User: The target is the addiction module toxin RelE: MKYEIIITEPFGRKLKKLRKKYPNIKNDLSELLSDMESSGVSGVPIPGLYNKVFKIRAASSDMKRGKSGGYRVVCYADDKNCDIYLLTLYAKTKNENIPVRDIQAVLKELGLNIPDD
The starting antibody Fv, numbered sequentially along each chain: VH: EVQLQESGPSLVKPSQTLSLTCSVTGDSVTRAYWSWIRKFPGNKLEYMGYIDSDGSTFYHPSLKSRISITRDTSKNQYYLQLNSVTTEDTATYYCARGRLYYWGQGTSVTVSS VL: DIVLTQSPATLSVTPGDSVSLSCRASQSISYQLHWYQQKSHESPRLLIKYAFQRASGIPSRFSGSGSGTDFTLSINSVETEDFGMYFCQQVFSEPFTFGGGTKLEIK

This is the structural model for those sequences.
Amino acid sequence: MKYEIIITEPFGRKLKKLRKKYPNIKNDLSELLSDMESSGVSGVPIPGLYNKVFKIRAASSDMKRGKSGGYRVVCYADDKNCDIYLLTLYAKTKNENIPVRDIQAVLKELGLNIPDD
Amino acid sequence: EVQLQESGPSLVKPSQTLSLTCSVTGDSVTRAYWSWIRKFPGNKLEYMGYIDSDGSTFYHPSLKSRISITRDTSKNQYYLQLNSVTTEDTATYYCARGRLYYWGQGTSVTVSS
Amino acid sequence: DIVLTQSPATLSVTPGDSVSLSCRASQSISYQLHWYQQKSHESPRLLIKYAFQRASGIPSRFSGSGSGTDFTLSINSVETEDFGMYFCQQVFSEPFTFGGGTKLEIK
């Protein structure tokens, strides 16, 4: 089963900002993107978003080995059109969790309505 | 693996309708979206449009008055119709899955008297 | 429509040379750019997706970089099978337009 990745503008903005501090971030994300394209999303569903929005962990070659470090990728899976929208990205050095309302704001910016099916 | 194969006439007269078929194996035309692209003499590529999983379509604005993309889910095929062709529609036509990860082999179409 | 400008139009090299091909977008497209190779009488072959990710089965001598408006395809140590046309495509917004291509030819 093959999916296409959609790098949304909000995600791209976060990636550009993080790249300044973590120069290998694109390489660090490449394996994750390849896995999602081949197998779909296997991350943790975010409660309250109809099991369509997921948080996925990616290791960082630029961070020290803190085991709980690395990056978090938030994505929306559209299984009918075989698309995965990358919504936002953050480094796990300061934030424990991203609030659901912040994800909802990204979805609203993108004009994405998550279907209830 | 997903495979796409174009079929249809290689020669069409001006003012007629060009009709092409894309036969799909390894995936269902009811999933993802399915595109038509053409390559003109001189190696210029043009994205023509798609049909998505729910049957909705996108058409390039320059073609919107002449183009139709449809599907037959029982045959796992989708189709291009291009009305009122001119010699400027001479090209190699490709079908493709999604935003173009999987391409057909292409079919050459000449529009000539 | 988003215009993609590829340069140079033609690049003549000897096998073993390293080259860079440019694609510039008329507006920011984030990372939503793919690179293709097309040889005579063949369909396009996906090389690089999302500006930087090598497609499955593509040799490591191919790499992609850039974001926003300026993108580069690099080929380290060109091999004889690498000669042909190279196209970029944006997948940021419909219509998913292509660049005009760069022809890589043997010197």
């Amino acid at each position: 089963m093959k999916y296409e990745i959609i790098i949304t503008e909000p995600f791209g903005r976060k990636l550009k900002k993080l790249r300044k501090k973590y120069p290998n971030i694109k390489n660090d994300l490449s394996e994750l993107l390849s896995d999602m394209e081949s197998s779909g999303v296997s991350g943790v569903p975010i409660p309250g978003l109809y099991n369509k929005v997921f948080k996925i962990r990616a290791a960082s070659s630029d961070m020290k080995r803190g085991k709980s470090g690395g990056y978090r990728v938030v994505c929306y899976a559209d299984d009918k059109n075989c698309d995965i929208y990358l919504l936002t990205l953050y480094a796990k050095t300061k934030n424990e969790n991203i609030p659901v309302r912040d994800i909802q704001a990204v979805l609203k910016e993108l004009g994405l309505n998550i279907p209830d099916d | 693996e997903v495979q796409l194969q174009e079929s249809g006439p290689s020669l069409v007269k001006p003012s007629q309708t060009l009709s092409l078929t894309c036969s799909v194996t390894g995936d269902s035309v009811t999933r993802a979206y399915w595109s038509w692209i053409r390559k003109f003499p001189g190696n210029k590529l043009e994205y023509m449009g798609y049909i998505d999983s729910d049957g909705s379509t996108f058409y390039h604005p320059s073609l919107k008055s002449r183009i139709s993309i449809t599907r037959d889910t029982s045959k796992n095929q989708y189709y291009l119709q291009l009305n009122s062709v001119t010699t400027e529609d001479t090209a190699t036509y490709y079908c493709a899955r999604g935003r173009l990860y999987y391409w057909g082999q292409g079919t050459s179409v000449t529009v000539s008297s | 429509d988003i215009v993609l400008t590829q340069s140079p139009a033609t690049l003549s090299v000897t096998p073993g040379d390293s080259v860079s091909l440019s694609c510039r977008a008329s507006q920011s497209i984030s990372y939503q750019l793919h690179w293709y190779q097309q040889k005579s009488h063949e369909s396009p072959r996906l090389l690089i997706k999302y500006a930087f990710q090598r497609a499955s089965g593509i040799p490591s001598r191919f790499s992609g970089s850039g974001s926003g408006t300026d993108f580069t395809l690099s080929i380290n140590s060109v091999e004889t099978e690498d000669f042909g046309m190279y196209f970029c495509q944006q997948v940021f917004s419909e219509p998913f337009t292509f660049g005009g291509g760069t022809k890589l030819e043997i010197k």
All structures and binding effects here are a model's predictions, not measurements.

In the first round, does light Q53→K make the binder stickier?

Expert: No, it is predicted to be far less sticky. Light Q53, in CDR-L2, hydrogen-bonds to the backbone of target S30. With lysine, the model cannot place the antibody reliably, perhaps because a long, charged side chain substitutes poorly for the neutral amide.

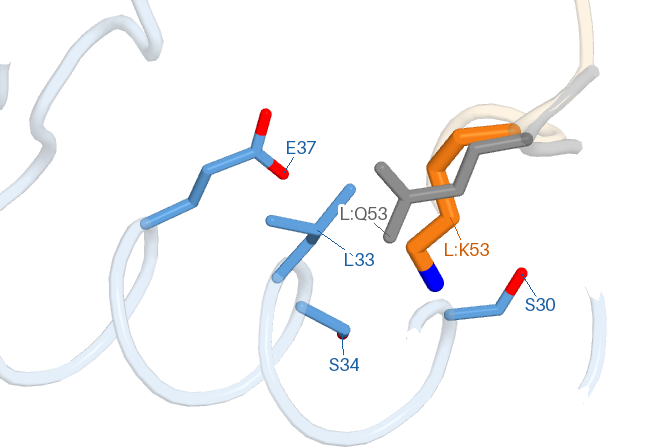
Light Q53→K overlaid on the baseline pose near target S30, L33, S34 and E37, with the old side chain gray, the new one orange and target residues blue. These views use one predicted model apiece and draw its polar contacts as dashes; the text goes by what most predictions agree on, which may be fewer bonds.

User: What happens to binding with light Q32→E?

Expert: Predicted binding gets much weaker. This CDR-L1 glutamine lies against target I6 and I7 and hydrogen-bonds to the I7 backbone. Glutamate yields no dependable pose, plausibly because it cannot donate a hydrogen bond and brings charge beside hydrophobic residues.

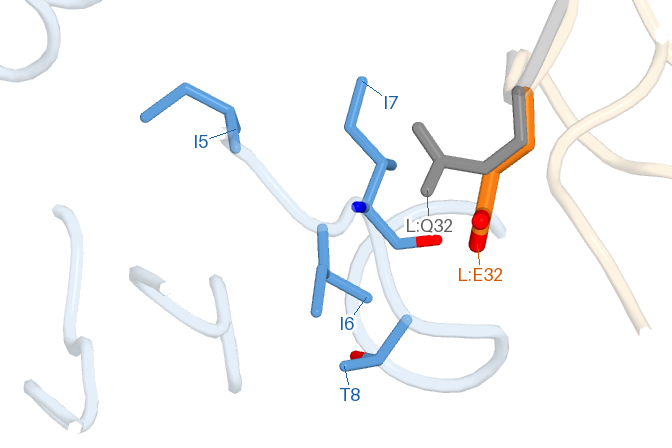
Light Q32→E overlaid on the baseline pose near target I6 and I7.

User: Does heavy R99→N render the binder less effective?

Expert: Yes, far less effective in the prediction. From CDR-H3, the arginine forms salt bridges with target E4 and D83, touches I6, and makes a backbone hydrogen bond to E4. Asparagine lacks its reach and charge, and no convincing complex emerges.

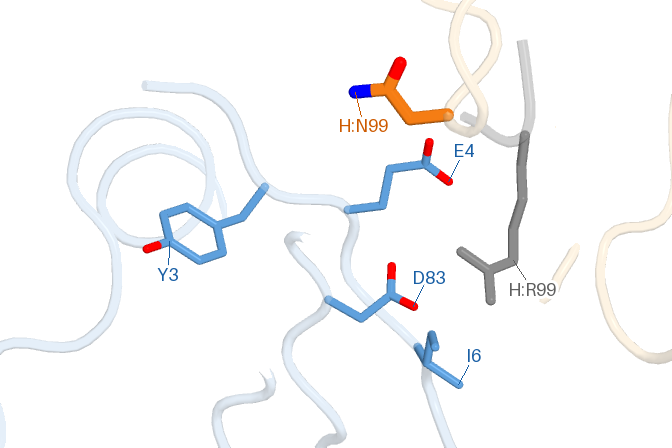
Heavy R99→N overlaid on the baseline pose near target E4, I6 and D83.

User: Do heavy T30→W and R97→Q together make it stickier?

Expert: No, much less sticky, the model predicts. Heavy T30 in CDR-H1 only grazes target K80, while heavy R97 in CDR-H3 hydrogen-bonds to the target K2 backbone. The variant's placement is uncertain, and either the added bulk or the lost arginine could be responsible.

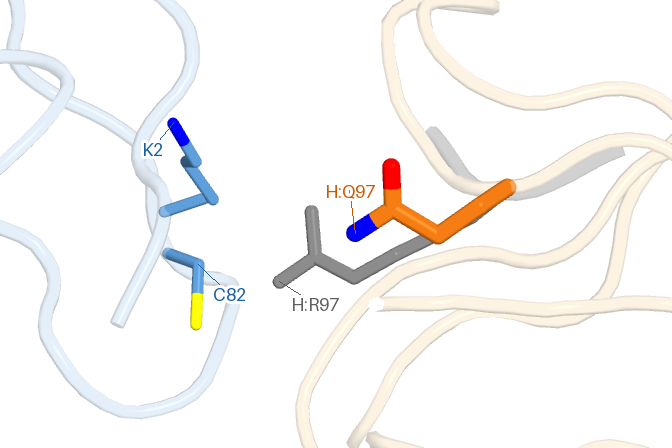
Heavy R97→Q overlaid on the baseline pose near target K2 and C82.

User: What if we go with heavy S53→A?

Expert: Predicted binding improves, making this the baseline. In CDR-H2, alanine gives up serine's side-chain hydrogen bond to target N81 but keeps the backbone one and nestles against target K80 and N81. Heavy D54 gains a salt bridge with target K80, and heavy Y101 a hydrogen bond to target E37. A snug fit seems to matter more than the hydroxyl.

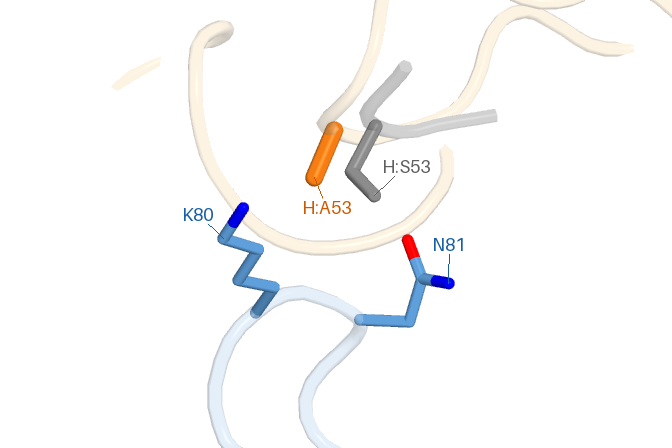
Heavy S53→A beside target K80 and N81.

User: Do light Y31→E and Y50→H together make it less effective?

Expert: Yes, far less, as modelled. Light Y31 in CDR-L1 covers target I7, G12 and L15. Light Y50 in CDR-L2 rests on target I5, I7 and E37, hydrogen-bonding to E37 and the I5 backbone. No reliable pose remains. Both replacements probably cover this largely hydrophobic surface poorly, but their effects cannot be separated.

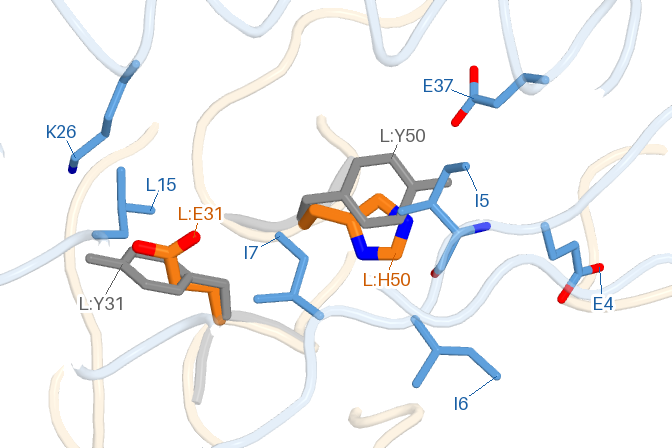
Light Y31→E and Y50→H overlaid on the baseline pose near target I5, I7, L15 and E37.

User: Does light Q53→K make this newer baseline stickier?

Expert: No, it is again predicted to be far less sticky. The glutamine now touches target L33 as well as bonding to the S30 backbone, and lysine still leaves the docking unresolved. The heavy-chain change does not rescue it.

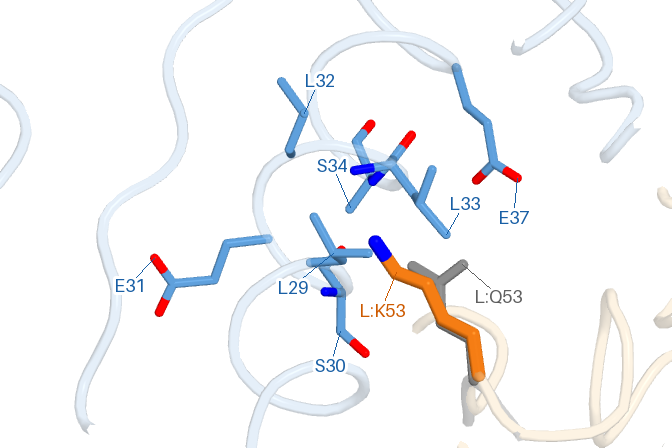
Light Q53→K overlaid on the baseline pose near target S30, L33 and S34.

User: What happens with light Y31→Q alone?

Expert: Computed binding weakens sharply. Where tyrosine lies against target I7, G12 and L15, glutamine merely brushes I7, L15 and K26. Heavy D54 gains some contact with target K80, but that apparently cannot make up for losing a broad ring on a hydrophobic patch.

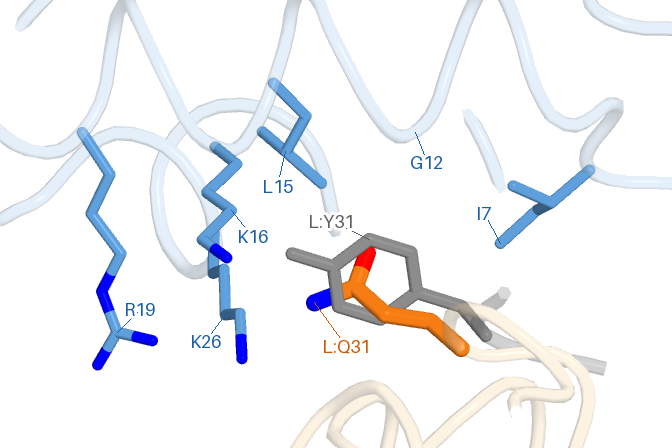
Light Y31→Q beside target I7, G12, L15 and K26.

User: Does light Y50→I make it less effective?

Expert: Yes, the predicted loss is large. Isoleucine is hydrophobic, but it has neither the flat ring that meets target I5 and I7 nor a hydroxyl for E37. The model finds no trustworthy arrangement, suggesting that greasiness alone is insufficient here.

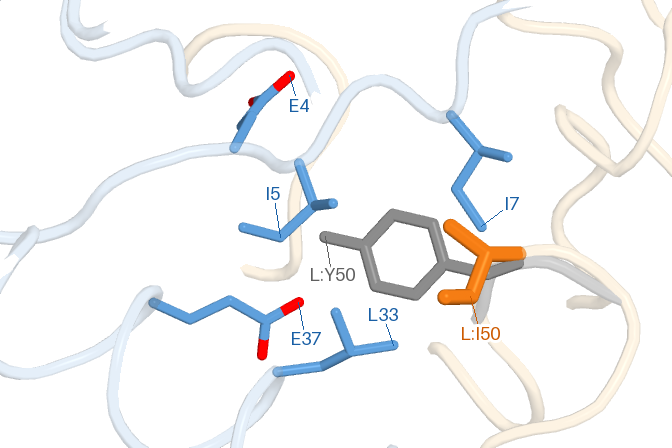
Light Y50→I overlaid on the baseline pose near target I5, I7 and E37.

User: Does heavy R99→A make it stickier?

Expert: No, far less sticky by prediction. Alanine cannot supply arginine's salt bridge to target D83 or its extended contact with E4 and I6, and the pose becomes unreliable. As with asparagine, the likely problem is lost length and positive charge.

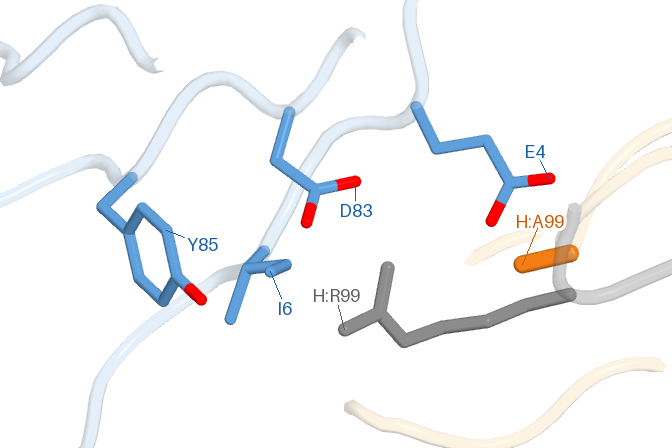
Heavy R99→A overlaid on the baseline pose near target E4, I6 and D83.

User: What does light K49→P do to binding?

Expert: It is expected to get weaker. This framework lysine forms a salt bridge with target E37, whereas proline makes no consistent contact. Light Y50 picks up target I6 but loses its hydrogen bond to E37, light Q53 loses its bond to target S30, and light Q32 slips off I6. Proline may distort the neighboring loop besides removing the charge.

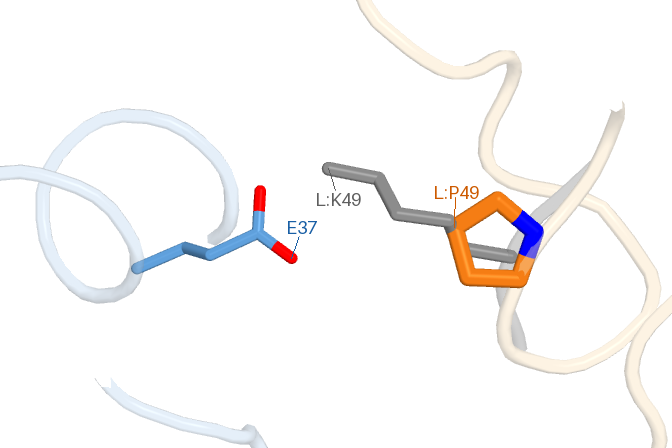
Light K49→P beside target E37.

User: Does light F52→W render it less effective?

Expert: No, it is predicted to be more effective and becomes the baseline. Phenylalanine, in CDR-L2, touches target K26 and L33. Tryptophan keeps both, extends to I7 and L15, and hydrogen-bonds to S30 and the K26 backbone. Its larger ring and polar NH seem suited to a hydrophobic patch with a polar rim.

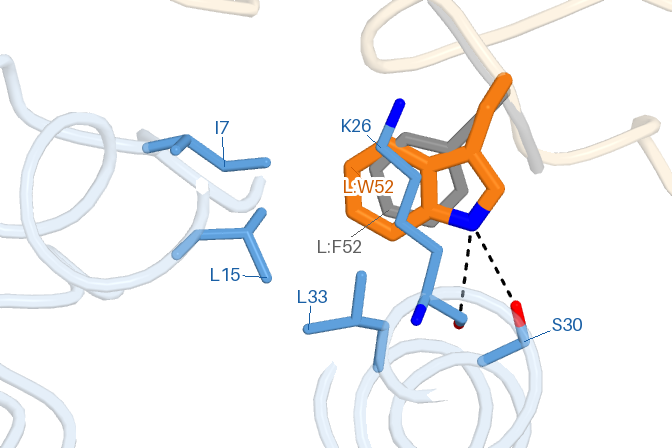
Light F52→W beside target I7, L15, K26, S30 and L33.

User: Does heavy L100→I make it stickier?

Expert: No, about equally sticky in the model, so leucine stays. This CDR-H3 position trades close contact with target E4 for a backbone hydrogen bond to it, and heavy Y33 gains a hydrogen bond to target D83. These new bonds bring no clear benefit.

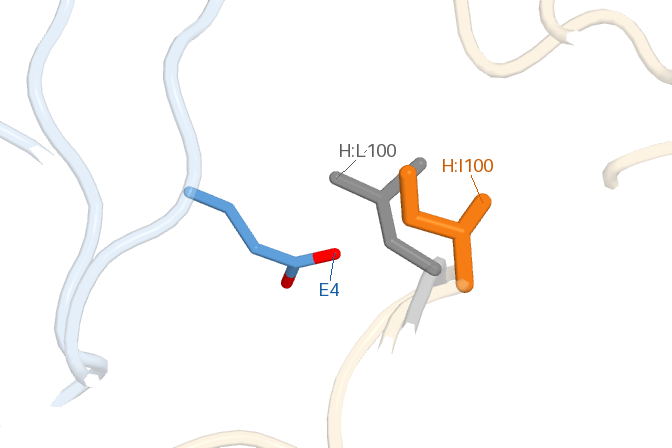
Heavy L100→I beside target E4.

User: What happens with light Y31→F?

Expert: Predicted binding is roughly unchanged, and tyrosine stays. Phenylalanine keeps the contacts with target I7, G12, L15 and K26 and adds K16, while heavy R97 settles against target K2. Set beside the glutamine result, this suggests that the ring matters and the hydroxyl is dispensable.

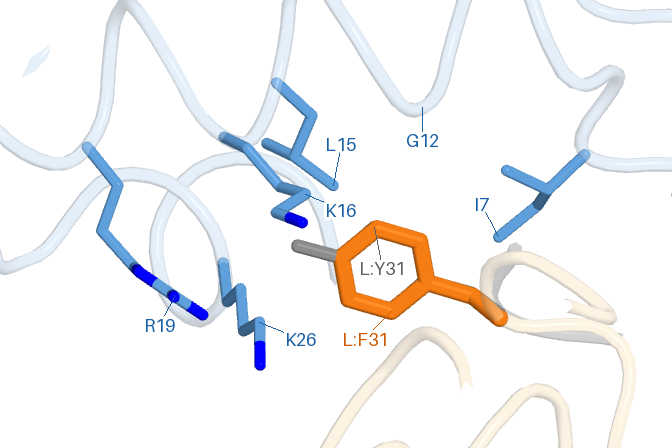
Light Y31→F beside target I7, G12, L15, K16 and K26.

User: Does heavy A53→V make it less effective?

Expert: Yes, less effective, the model predicts. Valine still touches target N81 but loses alanine's backbone bond to it and the contact with K80. The salt bridge from heavy D54 to target K80 also goes, as do the contacts of heavy A32 with target C82 and heavy Y33 with N81. The branched side chain probably pushes the loops apart.

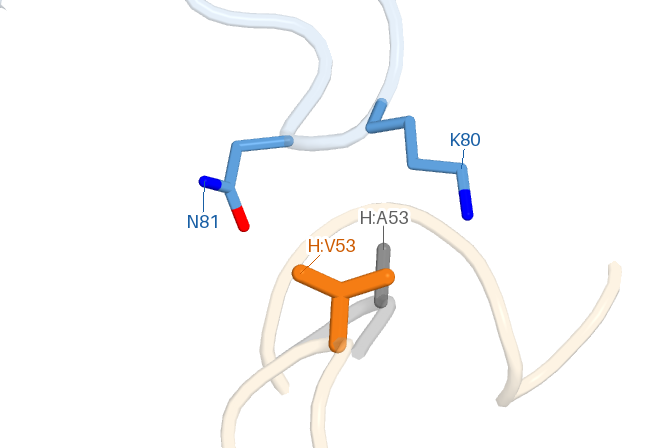
Heavy A53→V beside target K80 and N81.

User: Does heavy Y101→W make it stickier?

Expert: No, predicted stickiness is about the same, so the baseline stands. In CDR-H3, tryptophan exchanges tyrosine's hydrogen bond to target E37 for contact with M1, E4 and E37. Heavy Y102 gains target M1, while light K49 fits less closely against E37. The gains and losses appear to cancel.

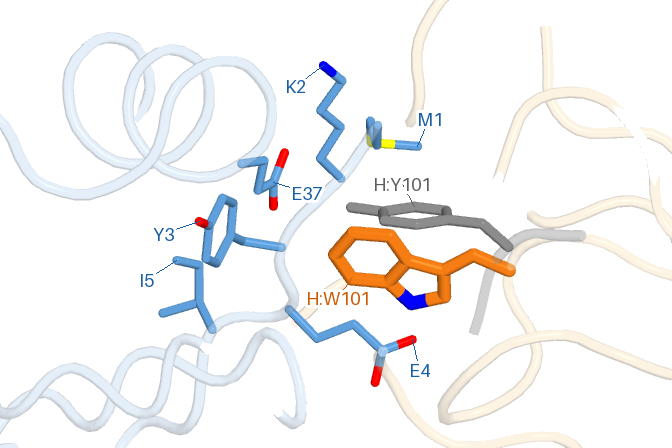
Heavy Y101→W beside target M1, E4 and E37.

User: What happens with heavy Y33→R and Y101→M together?

Expert: Predicted binding improves, and both changes are kept. In CDR-H1, arginine preserves tyrosine's contact with target N81 and adds a salt bridge to D83. Methionine drops the hydrogen bond to target E37 and lies against M1 and E4. Charge pairing and a flexible fit could each help, but neither change is tested alone.

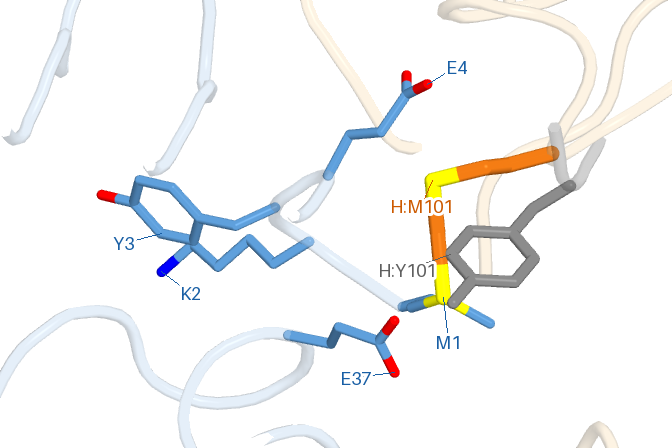
Heavy Y101→M beside target M1, E4 and E37.

User: Which design is best overall, and what does this target want?

Expert: The best carries heavy S53→A, Y33→R and Y101→M with light F52→W, and is predicted to bind far better than the start, in a confidently modelled complex: VH: EVQLQESGPSLVKPSQTLSLTCSVTGDSVTRARWSWIRKFPGNKLEYMGYIDADGSTFYHPSLKSRISITRDTSKNQYYLQLNSVTTEDTATYYCARGRLMYWGQGTSVTVSS VL: DIVLTQSPATLSVTPGDSVSLSCRASQSISYQLHWYQQKSHESPRLLIKYAWQRASGIPSRFSGSGSGTDFTLSINSVETEDFGMYFCQQVFSEPFTFGGGTKLEIK

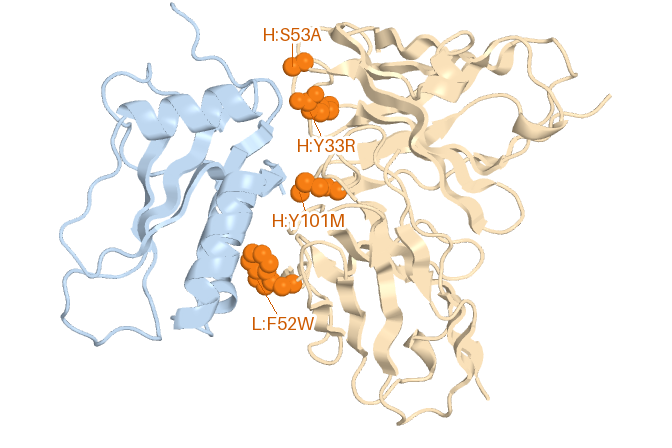
The final complex, with the target pale blue, the binder pale orange and side chains that differ from the start as orange spheres.

The predictions favor aromatic cover for the target's hydrophobic surface of I5, I7, L15 and L33: tyrosine or phenylalanine at light 31, tyrosine at light 50 and tryptophan at light 52. Alongside it, they favor neutral glutamines at light 32 and 53, bonding to the target backbone at I7 and S30.

They also favor opposite charges: heavy R99 for target E4 and D83, light K49 for target E37, and heavy D54 for target K80. Heavy R33 and M101 are supported only as a pair. Heavy 53 does best with a small alanine against target K80 and N81, while heavy 100 and 101 tolerate some variation.

They argue against charging the light 32 and 53 glutamines, removing the rings at light 31 and 50, shortening heavy R99, putting proline at light 49 or crowding heavy 53.